User: The surface this nanobody covers is mostly helical, with a short loop at one edge, and belongs to a prophage protein from Enterobacterales.

Target: MKKPTQSESIAMLTTSAVQALEYSRQALAVLDMWIDTLPPDDEMESFRVAAVHSLVSQASEYLVKVREVRP

Starting nanobody: QVQLVESGGGLVQAGGSLRLSCAASGRTFTIFAMGWFRQAQGKEREFVATIRWSGGSTYYTNSVKGRFTISRDDATNTVYLQMNSLKPEDTAIYYCAATHNPYNRDRMSVDDMDYWGQGTQVTVSS

This is the structural model for those sequences.
Amino acid sequence: MKKPTQSESIAMLTTSAVQALEYSRQALAVLDMWIDTLPPDDEMESFRVAAVHSLVSQASEYLVKVREVRP
Amino acid sequence: QVQLVESGGGLVQAGGSLRLSCAASGRTFTIFAMGWFRQAQGKEREFVATIRWSGGSTYYTNSVKGRFTISRDDATNTVYLQMNSLKPEDTAIYYCAATHNPYNRDRMSVDDMDYWGQGTQVTVSS
Repeated sequence: MKKPTQSESIAMLTTSAVQALEYSRQALAVLDMWIDTLPPDDEMESFRVAAVHSLVSQASEYLVKVREVRP
Repeated sequence: QVQLVESGGGLVQAGGSLRLSCAASGRTFTIFAMGWFRQAQGKEREFVATIRWSGGSTYYTNSVKGRFTISRDDATNTVYLQMNSLKPEDTAIYYCAATHNPYNRDRMSVDDMDYWGQGTQVTVSS
């Protein structure tokens, strides 16, 4: 069996999106904890870490859309 | 868009317990923090508790520490507030709130929240 059906292809893509989302969740948790370690008045570094958090979140939205595809 | 639906409010005698629930739907993966605020009659809406979605850190206003516990269930996108040792001064409308915004670290401000539930009444009789 060398060529998957449409249904099998969708399942493979959604499985990959789920795995990528698990890595994204881990990255977001690290960034969230990193925000907590910064001094309360360190606005510059707080903004930098928050910006990376936002980029990962935005990328994850596309993966959520892939995960939700139906045959 | 995120929709928040609270439940679990009611009337309880002082010293009693209630558990509030807030189910989130919509764009839930990117929620940064969720929490509870309350508004007593004639007062401004005030912070009660928040939880960071990904990191899990919890924060409480001083008057509820040791009595209230916030928790979450990732599988159902639901946040809980377990309220023990309730006092008449805890009487208020309790609102669930959520934000996607990681840029405000304290997450204790009404102005930092993006979404609000409709509120659930908690009444503590003496």

How should I read the substitutions?

Expert: Every structure and effect here is computed by structure prediction, with no binding measurements behind it. Each round is compared with the parent sequence, the best design so far, which stays until a variant beats it. Substitutions are always in the nanobody, and numbering runs sequentially along each chain.

User: Round one makes Pro102Asn and Arg105Met in CDR3. The proline rests on target Ala50 and His53. The arginine hydrogen-bonds to the target's Ser46 and the backbone of Ile35, Leu38 and Pro39. What happens?

Expert: Predicted affinity decreases sharply, and no reliable binding mode emerges. Methionine cannot donate those hydrogen bonds, and losing proline may loosen the loop.

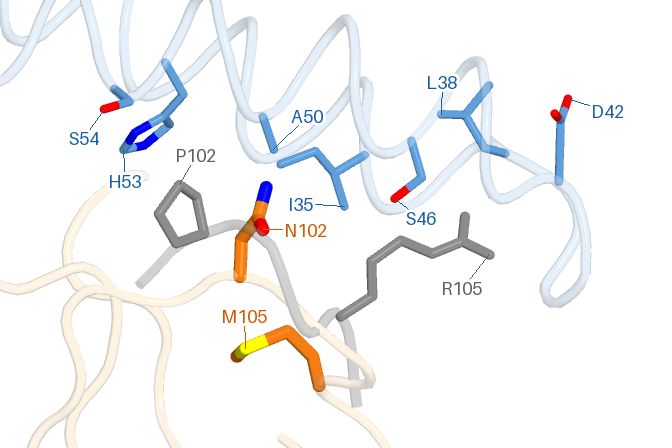
Arg105Met and Pro102Asn near target Ile35, Ala50 and His53, with old side chains gray, new ones orange and target residues blue. In every panel, a dashed line is a polar contact in that particular model; a bond that most other predictions lack is treated as absent in the text.

User: What about Thr30Tyr with Arg105Glu? Thr30, in CDR1, touches target Ser57 and hydrogen-bonds to Glu61.

Expert: The pair is predicted to be very harmful, leaving the nanobody's placement uncertain. Glutamate would face backbone oxygens that need a donor, and tyrosine may be too bulky.

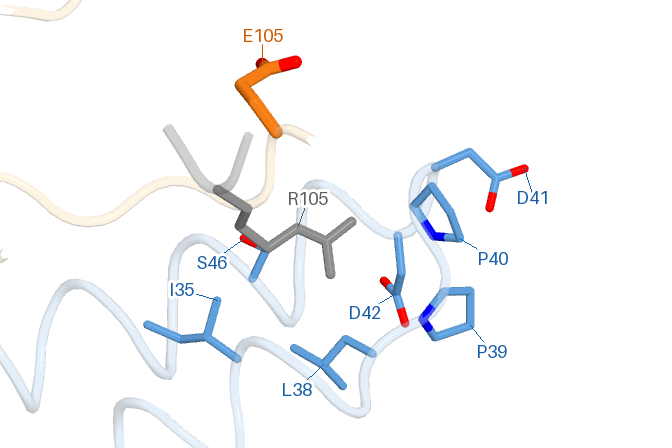
Arg105Glu beside target Ile35, Leu38 and Pro39.

User: Next come Thr30Asn and Arg52Asp. Arg52, in CDR2, forms salt bridges with target Asp32 and Asp36.

Expert: There is a large decrease in predicted affinity, with no dependable complex. Aspartate plausibly turns attraction into repulsion, though Thr30Asn may contribute.

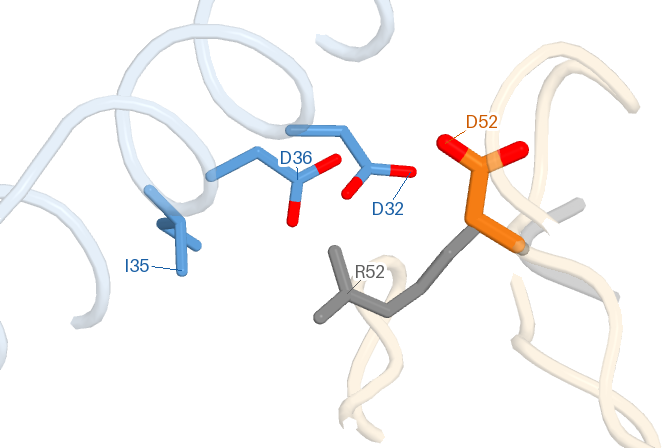
Arg52Asp with target Asp32, Ile35 and Asp36.

User: And Ser54Asn with Tyr59Asp? In CDR2, Ser54 hydrogen-bonds to target Arg25 and lies against Leu28 and Ala29, while Tyr59 hydrogen-bonds to target Asp36.

Expert: Predicted affinity decreases steeply, and the docking is unresolved. Asparagine may crowd the serine's niche, while aspartate replaces a donor with a charge that Asp36 would repel.

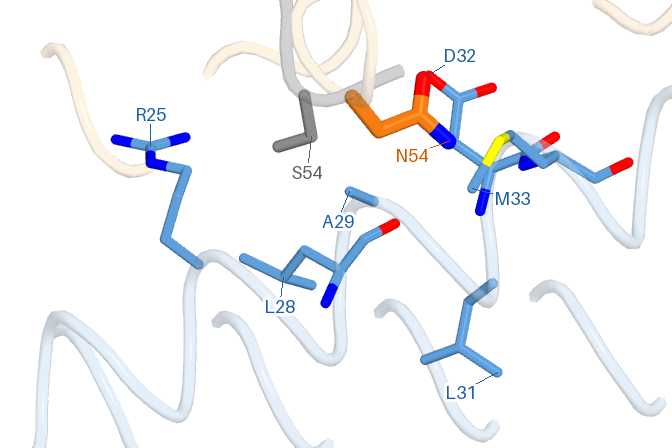
Ser54Asn among target Arg25, Leu28 and Ala29.

User: Phe29Ser comes with Pro102Phe. Phe29, in CDR1, nestles among target Leu21, Arg25, Ser60 and Val64, with a backbone hydrogen bond to Arg25.

Expert: These are predicted to be severely harmful, and no trustworthy arrangement appears. Serine would leave a largely nonpolar patch uncovered, and phenylalanine may not fit the proline's space.

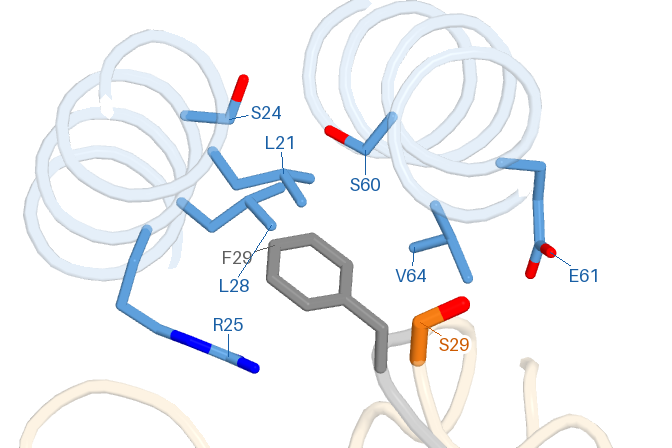
Phe29Ser facing target Leu21, Arg25, Ser60 and Val64.

User: How about Ser54Ala and Tyr103Ile? The CDR3 tyrosine covers target Phe47, Ala50 and Ala51.

Expert: Predicted affinity decreases greatly, without a settled binding mode. Alanine lacks a hydroxyl to offer target Arg25, and branched isoleucine may be a poor stand-in for a flat ring.

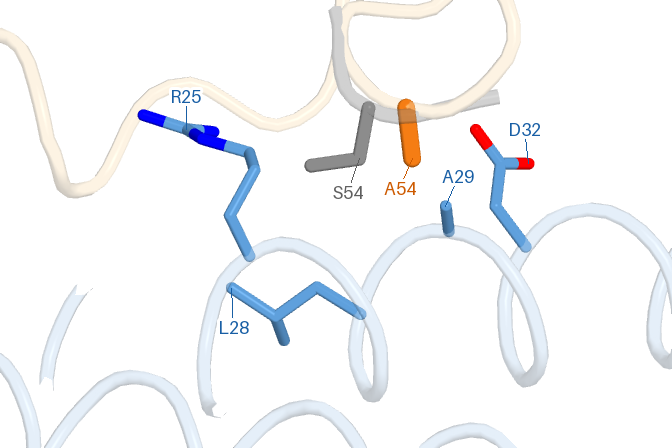
Ser54Ala near target Arg25, Leu28 and Ala29.

User: Arg52Lys and Arg105Lys alter the arginines facing the target's aspartates and loop backbone. What follows?

Expert: A large decrease in predicted affinity, with no credible docking. Both charges survive, which suggests that at least one site needs arginine's reach or its broad array of hydrogen-bond donors.

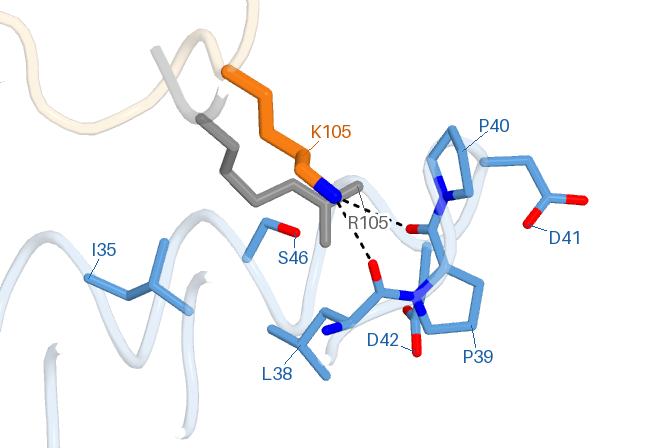
Arg105Lys alongside target Ile35, Leu38, Pro39 and Ser46.

User: Now Phe29Tyr and Tyr103His, at the rings lying on target Leu21 and Phe47, respectively?

Expert: The combination is predicted to be very harmful, and the complex is poorly defined. Both rings become more polar, which may suit their nonpolar partners less well.

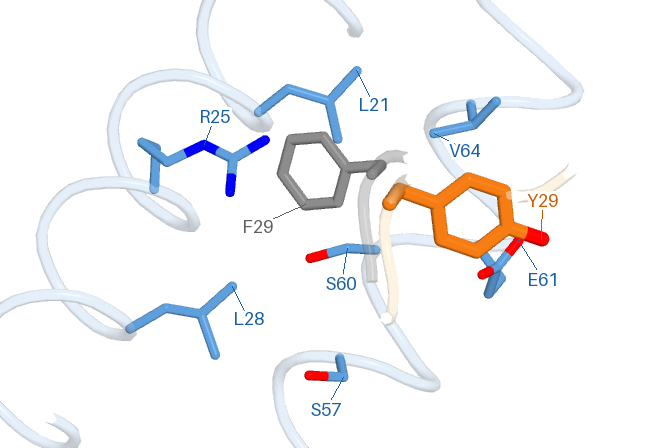
Phe29Tyr near target Leu21, Arg25 and Val64.

User: Phe32Tyr is paired with Arg105Phe. Phe32, in CDR1, contacts target Asp32, Ile35 and His53.

Expert: Predicted affinity decreases sharply, with no firm placement. Phenylalanine cannot supply arginine's hydrogen bonds, a possible cause that leaves the effect of Phe32Tyr unknown.

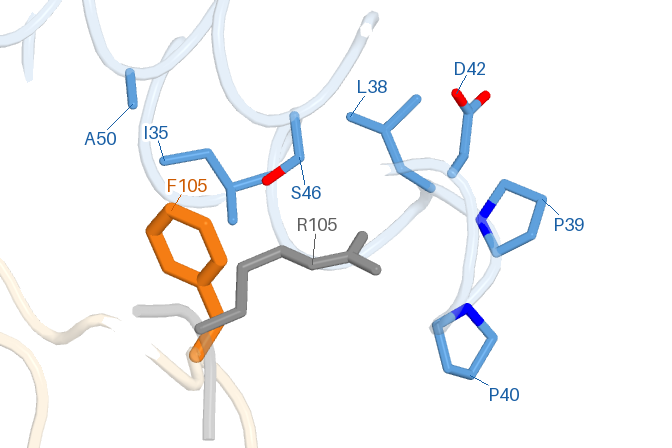
Arg105Phe beside target Ile35, Leu38 and Pro39.

User: What of Gly55Ser and Met108Val? Gly55, in CDR2, makes a backbone hydrogen bond to target Asp32. Met108, in CDR3, has no consistent target contact.

Expert: Predicted affinity increases, and this becomes the parent sequence. Ser55 keeps the bond and also presses against Asp32, perhaps filling a small gap. Val108 stays off the target but could influence loop shape, so the credit cannot be divided.

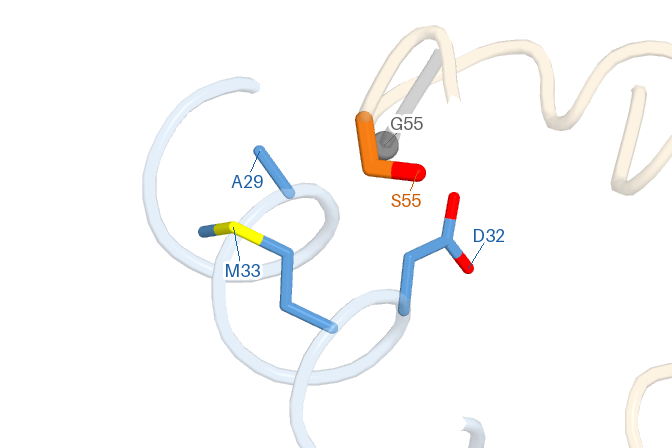
Gly55Ser with target Ala29, Asp32 and Met33.

User: Then Thr30Ser and Met113Tyr? Thr30 meets target Ser57 and Glu61, while Met113 in CDR3 has no lasting partner on the target.

Expert: Together they are predicted to be helpful, and both enter the parent sequence. Ser30 keeps the hydrogen bond to Glu61 and adds one involving backbone, possibly because a smaller residue settles closer. Tyr113 remains off the interface. The gain comes even though nanobody Arg27 trades its Glu61 salt bridge for simple packing and Tyr59 loses its bond to Asp36.

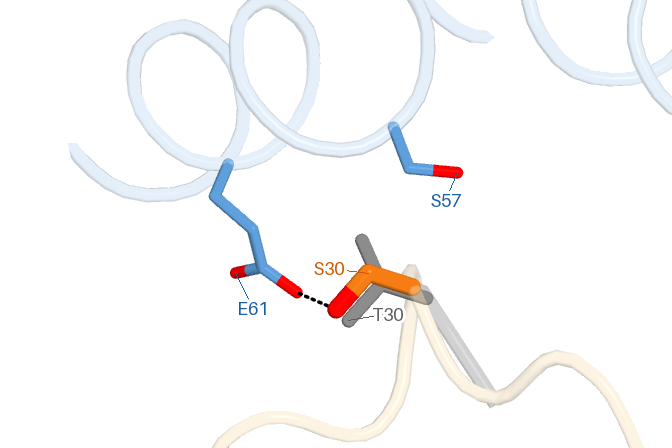
Thr30Ser next to target Ser57 and Glu61.

User: Ser30Thr and Ser57Thr each add a methyl group. Ser30 bonds to target Glu61, and the nanobody's own Ser57, in CDR2, to target Asp36. What results?

Expert: Predicted affinity decreases. Both threonines still hydrogen-bond, but position 30 loses the backbone bond, and nanobody Ser54 loses one to target Asp32. Salt bridges from Arg27 and Arg52 return without rescuing it. This fits a preference for serine at 30, without isolating it.

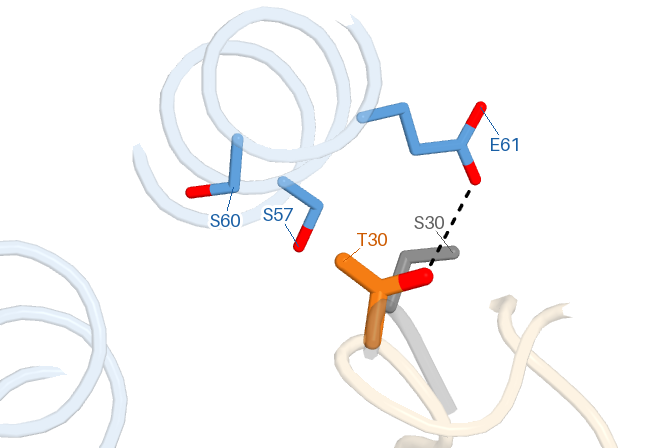
Ser30Thr by target Ser57, Ser60 and Glu61.

User: And Arg27Gln with Phe29Trp in CDR1? Arg27 leans on target Glu61, and Phe29's patch now includes target Leu28.

Expert: That is predicted to be harmful. Gln27 only grazes Glu61. Trp29 covers the same residues but loses the backbone hydrogen bond to Arg25, so the larger ring may displace the loop.

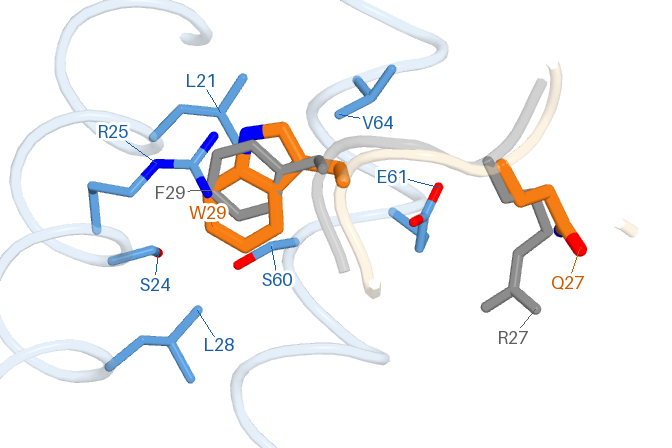
Phe29Trp and Arg27Gln near target Leu21, Arg25, Glu61 and Val64.

User: What about Asp106Tyr and Val110Pro, at CDR3 positions with no regular target contact?

Expert: Predicted affinity decreases. Neither new residue engages the target, and small bonding shifts around target Asp32 do not clearly explain the result. Proline might distort CDR3.

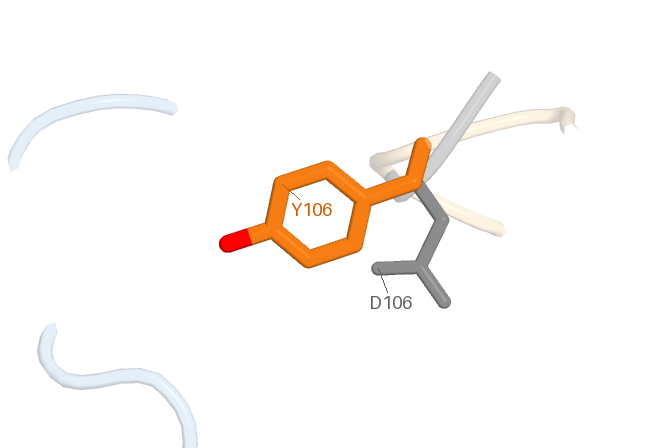
Asp106Tyr, with no target residue close enough to show.

User: Consider Phe29Glu and Ser55Leu. Phe29 occupies the patch around target Leu21, and Ser55 sits against target Ala29 and Asp32.

Expert: They are predicted to be severely harmful, and no convincing complex forms. Glutamate would put charge on a greasy surface near target Glu61, and leucine may overfill the serine's space.

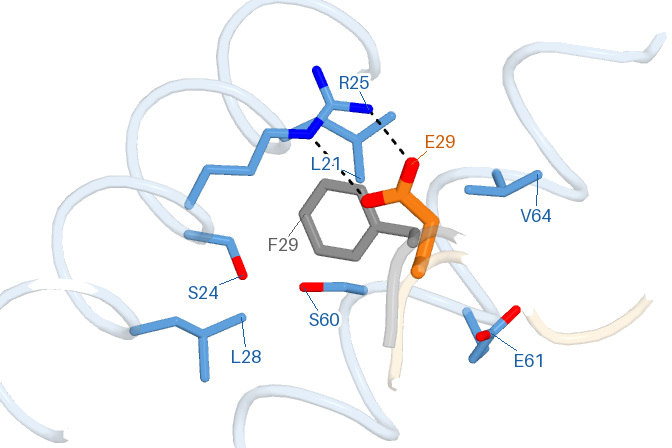
Phe29Glu among target Leu21, Arg25, Glu61 and Val64.

User: Asp106Tyr returns, this time with Arg107Thr. Neither CDR3 residue holds a stable contact with the target. How does it fare?

Expert: Predicted affinity increases, giving a new parent sequence. Tyr106 just brushes target Pro40, Thr107 makes no steady contact, and nanobody Tyr59 regains its bond to Asp36. These contacts explain little. Since Asp106Tyr also accompanied Val110Pro on the same parent, the partner substitution evidently matters.

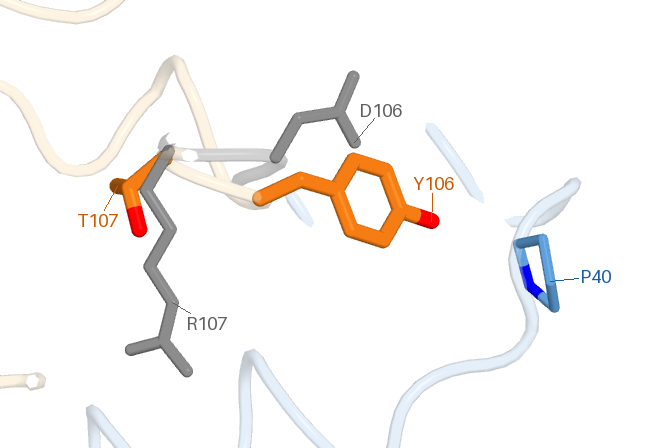
Arg107Thr and Asp106Tyr near target Pro40.

User: What do Tyr103Asn and Tyr106Asp do? Tyr103 lies over target Phe47, Ala50 and Ala51, and Tyr106 skims Pro40.

Expert: The predicted effect is harmful. Asn103 scarcely reaches Phe47 and Ala50, and Asp106 loses touch with the target. Reduced nonpolar coverage at 103 is a likely cause, though the reversal at 106 may add to it.

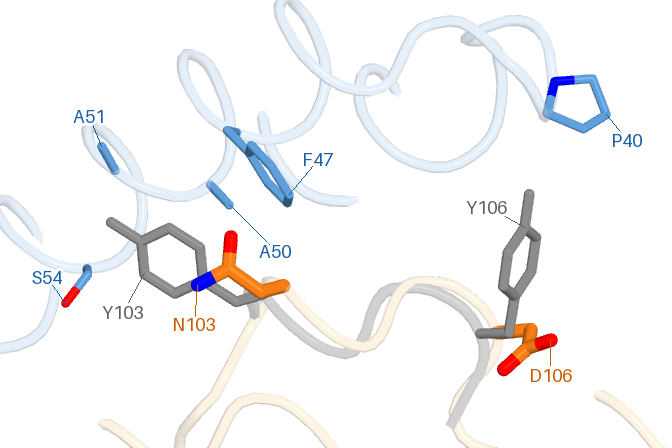
Tyr103Asn and Tyr106Asp with target Pro40, Phe47, Ala50 and Ala51.

User: How about Phe29Tyr with Arg105Leu? Phe29 still covers target Leu21 and Val64, and Arg105 bonds to the backbone of target Ile35, Leu38 and Pro39.

Expert: Predicted affinity decreases steeply. Tyr29 hydrogen-bonds to the backbone of Leu21 and Arg25, but Leu105 merely touches Ile35, and nanobody Ser54 loses its bond to Arg25. Losing the arginine's network probably outweighs anything tyrosine offers.

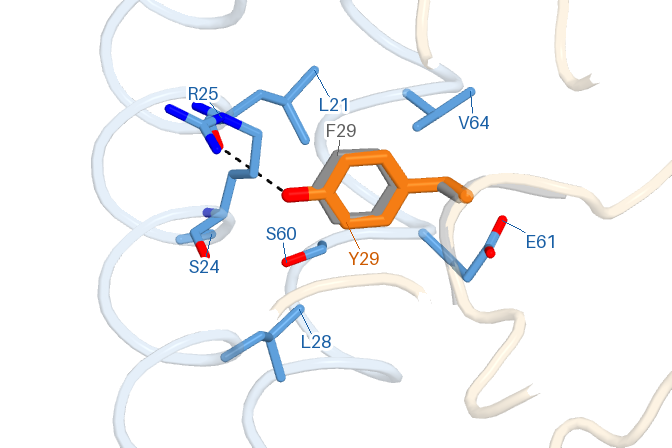
Phe29Tyr amid target Leu21, Arg25, Ser60 and Val64.

User: And Phe32Leu with Ser54Arg? Phe32 spans target Asp32, Ile35 and His53, while nanobody Ser54 bonds to target Arg25 and Asp32.

Expert: This pair is predicted to be very harmful. Of its old partners, Leu32 keeps only His53. Arg54 brings positive charge close to Arg25, and Phe29 loses its backbone bond there. Repulsion and thinner packing probably both count.

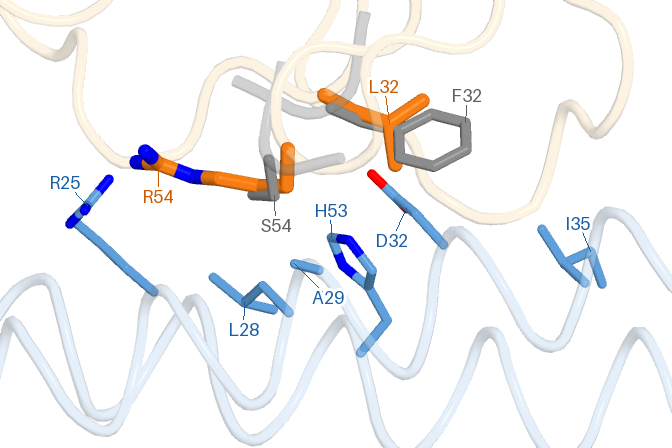
Ser54Arg and Phe32Leu near target Arg25, Asp32, Ile35 and His53.

User: Which design comes out best overall?

Expert: The one carrying Thr30Ser, Gly55Ser, Asp106Tyr, Arg107Thr, Met108Val and Met113Tyr. Its predicted affinity is far above the start's, although the modelled interface is only moderately certain.

Final nanobody: QVQLVESGGGLVQAGGSLRLSCAASGRTFSIFAMGWFRQAQGKEREFVATIRWSSGSTYYTNSVKGRFTISRDDATNTVYLQMNSLKPEDTAIYYCAATHNPYNRYTVSVDDYDYWGQGTQVTVSS

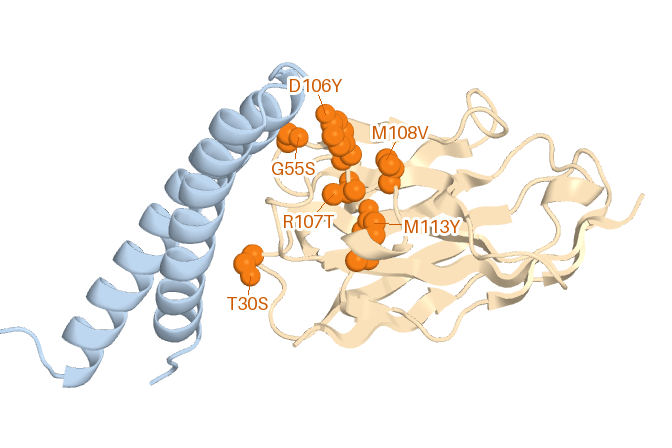
The final complex, with the target pale blue, the nanobody pale orange and the substituted side chains as orange spheres.

User: So what does this target want from a binder?

Expert: With the caution that every substitution came in a pair, the predictions favor aromatic rings on its nonpolar patches: nanobody Phe29 on target Leu21 and Val64, Phe32 on Ile35 and His53, and Tyr103 on Phe47 and Ala50, with compact Pro102 alongside.

They also favor hydrogen-bond donors facing the target's oxygens: nanobody Arg105 at the backbone of Ile35, Leu38 and Pro39, and Arg52 and Tyr59 at Asp36. Small serines suit nanobody positions 30, 54 and 55, close against target Glu61, Arg25 and Asp32. CDR3 positions with little direct contact appear worth varying.

The predictions argue against replacing Arg52 and Arg105, even with lysines, against shrinking the rings or making them more polar, and against bulk at the serine sites. They likewise disfavor acidic side chains near the target's aspartates and positive charge beside its Arg25.